Side-chain changes in a minibinder for a bacterial nucleotidyltransferase

The target is a nucleotidyltransferase family protein from Bifidobacterium.

Target sequence: MTIKLDNGKLASIVKQYGVAELYVFGSVARDEALPDSDVDLLYRLKPGATLGMLSRQQLIDDLQHLFGREVSLLSYDSLIRHAQKSRASRMFLEHITPDLIRIV

Starting binder: HNREFVEYLRRFFERFKRREEKLSEEFIRAMEELIRIVEESRELTEEQQEEVLDLMTLIYLFEANGIGFEGAF

Backbone model:
Amino acid sequence: MTIKLDNGKLASIVKQYGVAELYVFGSVARDEALPDSDVDLLYRLKPGATLGMLSRQQLIDDLQHLFGREVSLLSYDSLIRHAQKSRASRMFLEHITPDLIRIV
Amino acid sequence: HNREFVEYLRRFFERFKRREEKLSEEFIRAMEELIRIVEESRELTEEQQEEVLDLMTLIYLFEANGIGFEGAF
């Protein structure tokens, strides 16, 4: 199942939060998603931006409304940093990288 | 002060529990331990809050996707 994307609405939403890049991974990216599958998203912020408790939740809510599904947000830069220190994180990064689809 | 953030973390954790039918006891204990550590910590910056939320999400994604990274942290 393929998620329909409204690139104009998506770009408008993520711009409000300082998101520079957004990627899909997981079952949606592999075109293996079920109707109720979560959307797994990897984000990169503009330099100097942060995504704290309130803004992160607002972004999640906006994306869930847009996609009509539960979403998971994970920082790409954070994952890269953890991959330098943790074998599990490195294996996870290597696992998802071939499947990444940039949507912002 | 971390009280609001800890309350948020508990709600965030509850959402993970509702999303997955099967969560290992080790995952549950890891999440509870992370929340406890934050609760006992001094006030976190926004950047540190982001780091905690990213870590919780990463651990959840390992568990939810059955990738076999559980316990590797």

Every structure and binding effect described here is computed, not measured.

1. Q: What does Leu53→Phe + Leu61→Arg do in the binder's third helix? A: The variant scores far below the starting design. Leu53 rests against the target's Arg56, and Leu61 against its Phe25, Leu74 and Phe92. With the replacements, no reliable binding arrangement emerges. A charge in that hydrophobic patch may be costly, but the two changes cannot be judged separately.

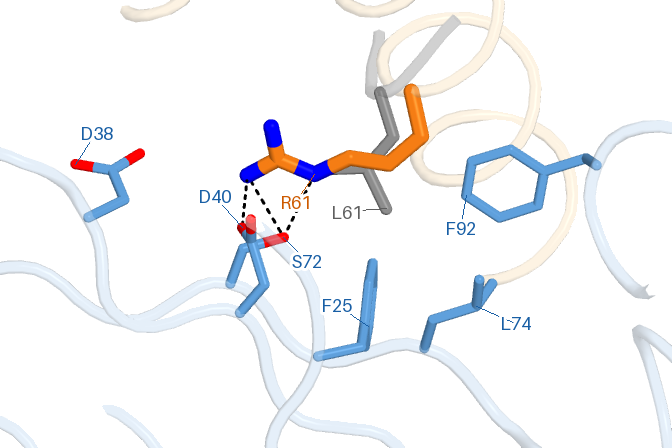
Leu61→Arg near the target's Phe25, Leu74 and Phe92, with the old side chain gray, the new one orange and target residues blue. In every panel, a dashed line is a polar contact in that particular model; the text counts only contacts that most of the models share.

2. Q: How does Arg15→Thr in the first helix fare? A: It is predicted to be harmless, and the starting sequence remains the working design. Arg15 hydrogen-bonds to the target's Gln57, whereas the shorter threonine finds no lasting partner. That bond appears dispensable.

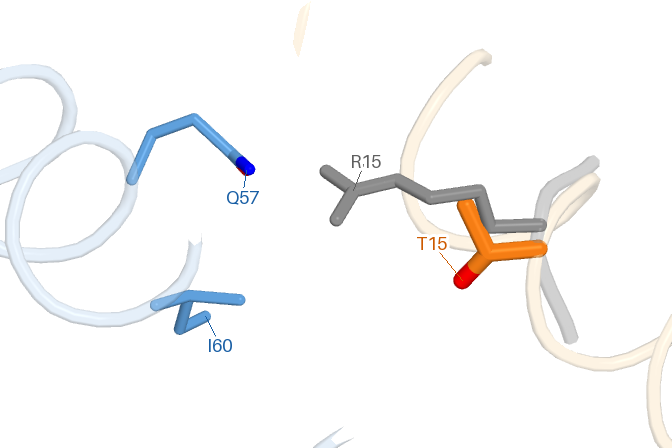
Arg15→Thr with the target's Gln57 and Ile60.

3. Q: What follows from Tyr8→Trp + Phe73→Tyr? A: Computed binding goes down. In the first helix, tryptophan still lies against the target's Met53 and Gln57 but lacks tyrosine's hydrogen bond to Gln57. The binder's Arg19 also loses bonds to the target's Glu70 and Ser72. Terminal position 73 stays clear of the target either way, so suspicion falls on position 8, without proof.

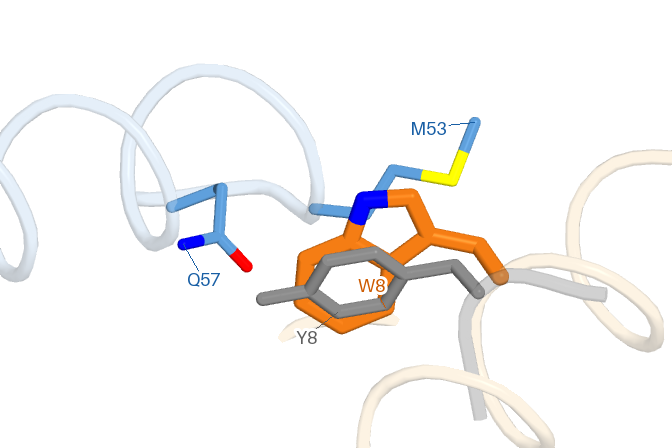
Tyr8→Trp beside the target's Met53 and Gln57.

4. Q: What about Leu53→Lys alone? A: It is predicted to bind far worse. Leucine's contact with the target's Arg56 gives way to an uncertain complex. Lysine may be repelled by the arginine, though the effect of a neutral replacement alone is unknown.

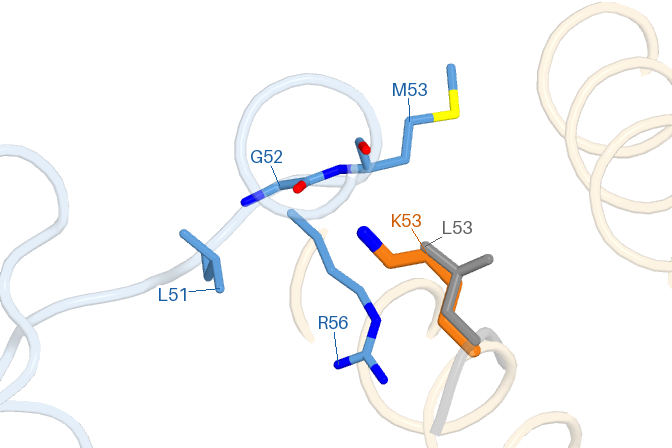
Leu53→Lys near the target's Met53 and Arg56.

5. Q: How does Tyr60→Arg in the third helix compare? A: It scores level with the working design and is not kept. Tyrosine hydrogen-bonds to the target's Asp38, while arginine forms a salt bridge there and a hydrogen bond to Ser72. Meanwhile, the binder's Arg19 loses its bonds to the target's Val71 and Ser72, so gains and losses may cancel.

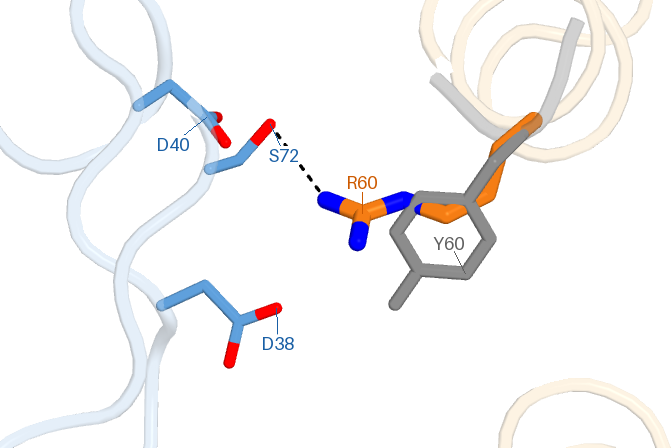
Tyr60→Arg with the target's Asp38, Asp40 and Ser72.

6. Q: What happens with Ala64→Lys, one turn further along? A: The variant is predicted to bind more tightly and becomes the working design. Alanine has no stable hold on the target, but lysine forms salt bridges with the target's Asp38 and Asp40. Although contacts from the binder's Arg15 and Arg19 also shift, the likely benefit is a long, positive side chain reaching two acids from an unused position.

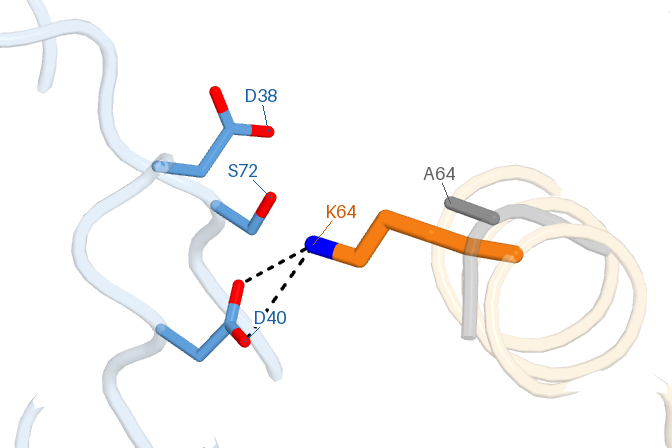
Ala64→Lys facing the target's Asp38, Asp40 and Ser72.

7. Q: What is the effect of Leu61→Lys? A: The change is predicted to be harmful. Lysine keeps leucine's contact with the target's Phe92 and adds a salt bridge to Asp40 and a hydrogen bond to Ser72. These bonds may not repay the cost of stripping water from a charge beside hydrophobic residues, a reading that also fits the earlier arginine here.

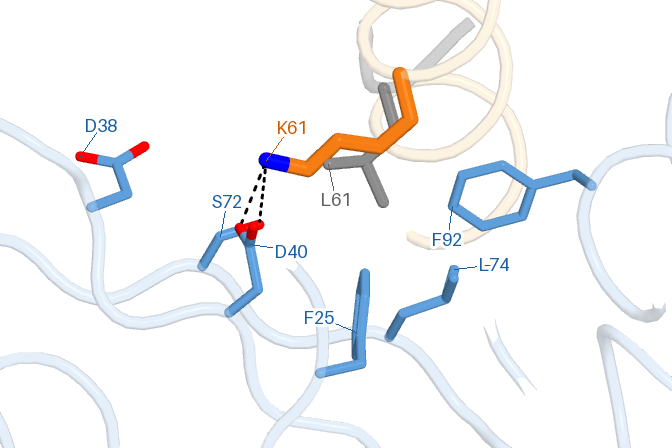
Leu61→Lys among the target's Asp40, Ser72 and Phe92.

8. Q: Where does Phe5→Asn + Tyr60→Ala leave the binder? A: It scores far below the working design. In the first helix, asparagine still touches the target's Met53 but offers much less hydrophobic surface than phenylalanine. Alanine at 60 gives up the hydrogen bond to the target's Asp38. Either change could be responsible, and removing two aromatic rings may also loosen the binder's fold.

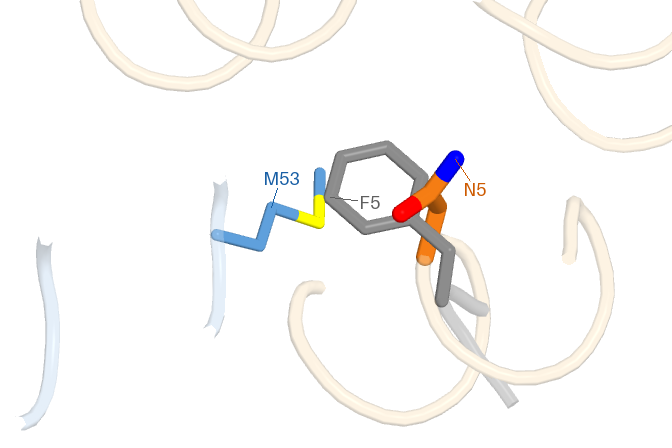
Phe5→Asn next to the target's Met53.

9. Q: What comes of Glu47→Asp in the third helix? A: Computed binding holds about steady, and the change is left behind. Glutamate leans on the target's Thr50, which the shorter aspartate only grazes. The charge is preserved, and the contact seems to matter little.

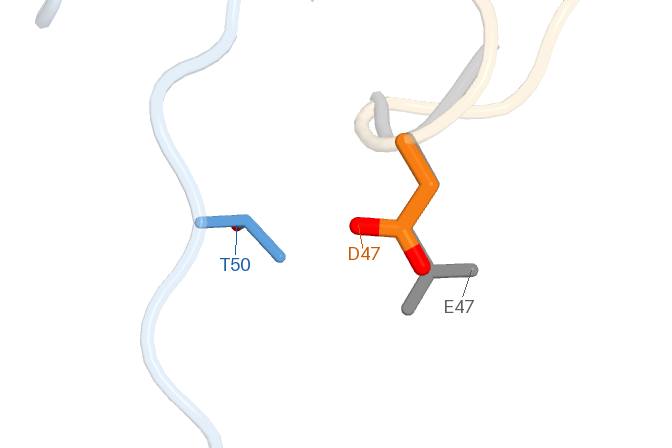
Glu47→Asp beside the target's Thr50.

10. Q: How does Thr57→Leu, midway along that helix, perform? A: It is predicted to bind much more weakly. Threonine hydrogen-bonds to the target's Arg56, whereas leucine presses against the strand residues Ser72, Leu73 and Leu74. Despite touching more residues, it may be too bulky here, and it has no hydroxyl to offer.

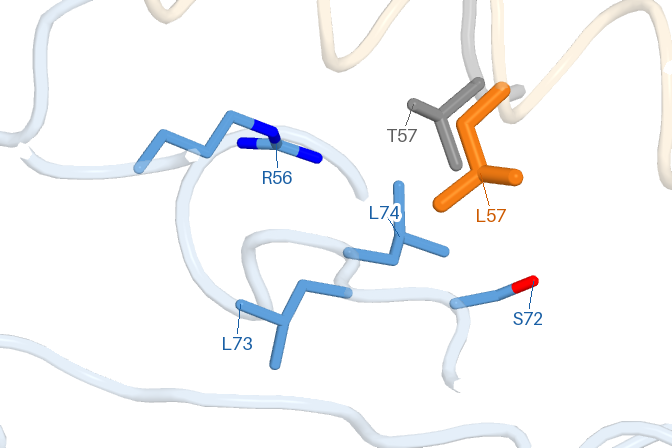
Thr57→Leu with the target's Arg56, Ser72, Leu73 and Leu74.

11. Q: What does Asp54→Asn in the same helix do? A: Computed binding goes up, and this variant becomes the working design. Asparagine trades aspartate's salt bridge with the target's Arg56 for hydrogen bonds to Arg56 and Tyr43. It keeps the bond to the target's Ser75 backbone and the fit against Ser75 and Ser78. A neutral amide both donates and accepts hydrogen bonds, and is probably easier to bury than a charge.

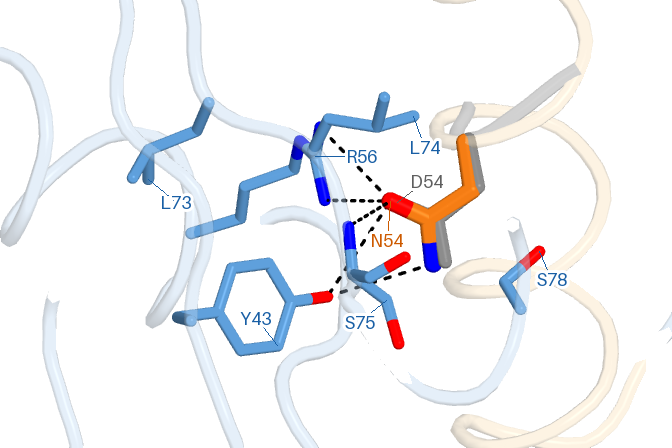
Asp54→Asn among the target's Tyr43, Arg56, Ser75 and Ser78.

12. Q: And Thr57→Pro? A: The variant scores far below the working design. Threonine bonds to the target's Arg56 and sits against Leu74, while proline merely brushes these and Leu73. The binder's Glu46, Glu47 and Gln49 lose contacts too, consistent with proline distorting the helix. Like leucine, it lacks threonine's small polar side chain.

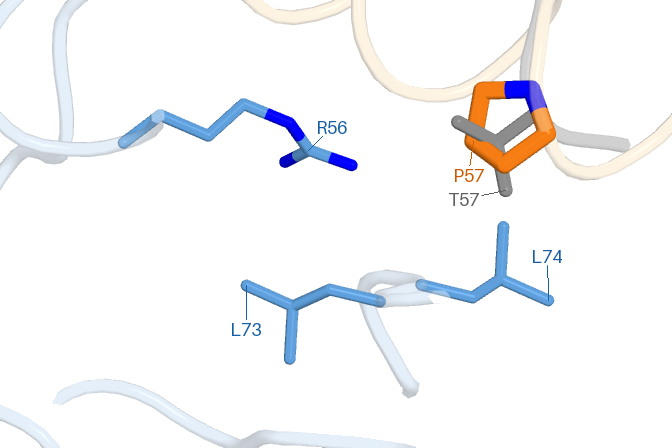
Thr57→Pro near the target's Arg56, Leu73 and Leu74.

13. Q: What results from Asn54→Leu? A: It is predicted to be very harmful. The hydrogen bonds to the target's Tyr43, Arg56 and Ser75 vanish, and leucine lies against Leu79 and His82 instead. Taken with the aspartate result, this suggests that the site needs hydrogen bonding more than it needs charge or hydrophobic bulk.

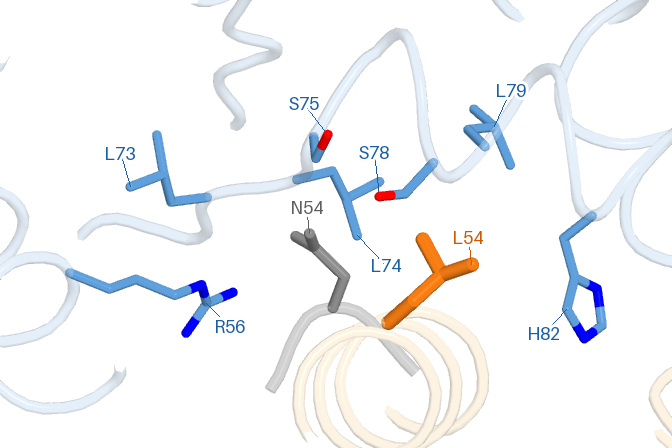
Asn54→Leu with the target's Arg56, Ser75, Leu79 and His82.

14. Q: How does Glu33→Ile + Phe62→Met turn out? A: The pair is predicted to bind better, and both changes enter the working design. Position 33, in the second helix, makes no lasting target contact before or after. In the third helix, methionine keeps phenylalanine's contacts with the target's Ala88 and Phe92 but not Ser89. The contacts do not explain the gain, and neither change can be credited alone.

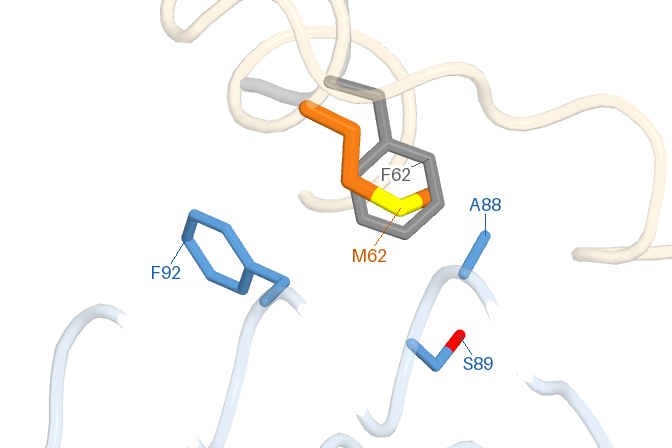
Phe62→Met beside the target's Ala88, Ser89 and Phe92.

15. Q: What about Glu46→Ala + Asn65→Ser, at opposite ends of the third helix? A: Together they are predicted to be harmless, but are not adopted. Alanine drops glutamate's hydrogen bond to the target's Thr50. Asparagine only skims the target's Phe92 and His95, and serine skims just Phe92. Both positions appear peripheral.

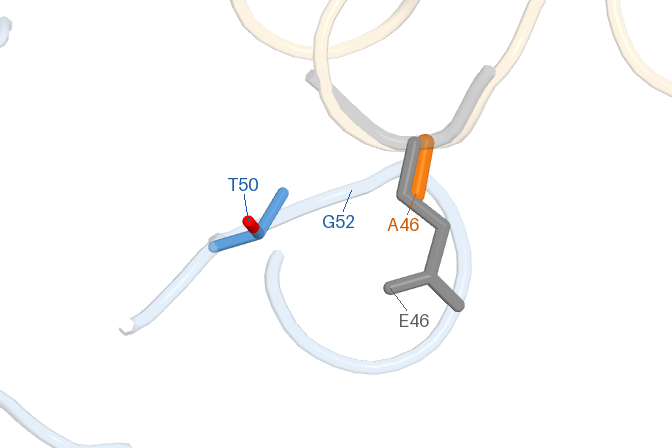
Glu46→Ala near the target's Thr50 and Gly52.

16. Q: What is the effect of Lys64→His? A: Computed binding falls. Both salt bridges, to the target's Asp38 and Asp40, disappear, and histidine settles on no other partner. Shorter and mostly uncharged at neutral pH, it seems to lack the reach and charge that alanine also lacks.

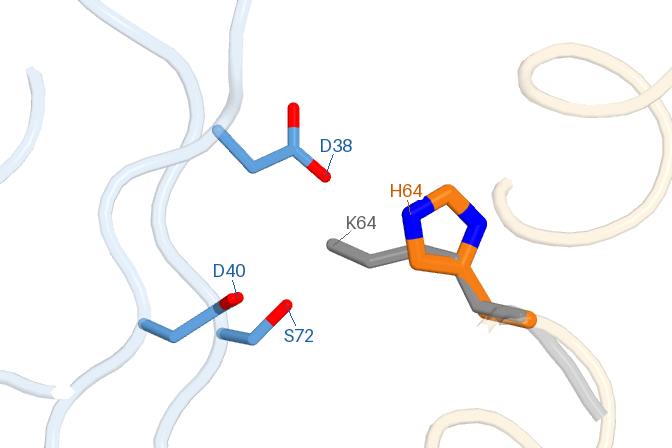
Lys64→His with the target's Asp38, Asp40 and Ser72.

The best design carries Glu33→Ile + Asp54→Asn + Phe62→Met + Ala64→Lys. It is predicted to bind far better than the start, with a confidently modelled interface.

Final binder: HNREFVEYLRRFFERFKRREEKLSEEFIRAMEILIRIVEESRELTEEQQEEVLNLMTLIYLMEKNGIGFEGAF

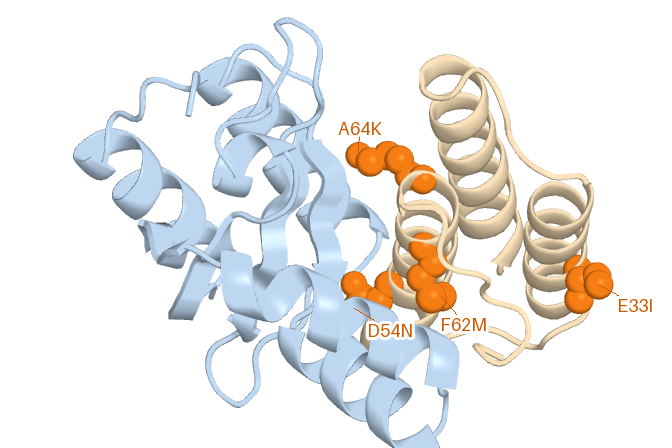
The final complex, with the target pale blue, the binder pale orange and side chains that differ from the start as orange spheres.

Against this target, the predictions favor a third helix that matches each patch's chemistry. They favor a neutral hydrogen-bonding amide at binder position 54, facing the target's Tyr43, Arg56 and Ser75, and a long positive side chain at 64, reaching Asp38 and Asp40. Leucine suits 53, against the target's Arg56, and small, polar threonine suits 57, beside its Leu74. The binder's Leu58, Leu61, Met62 and Ile67 supply hydrophobic cover around the target's Phe92. From the first helix, Phe5 and Tyr8 cover the target's Met53, while Arg19 pairs with its Asp38.

Binder positions 15, 46, 47 and 65 tolerate the replacements tried, and 60 accepts arginine. The predictions argue against positive charge at 53 or 61, leucine at 54, leucine or proline at 57, and histidine at 64. An added salt bridge is no guarantee of better computed binding, which seems to depend as much on the surroundings of the charge as on its partner.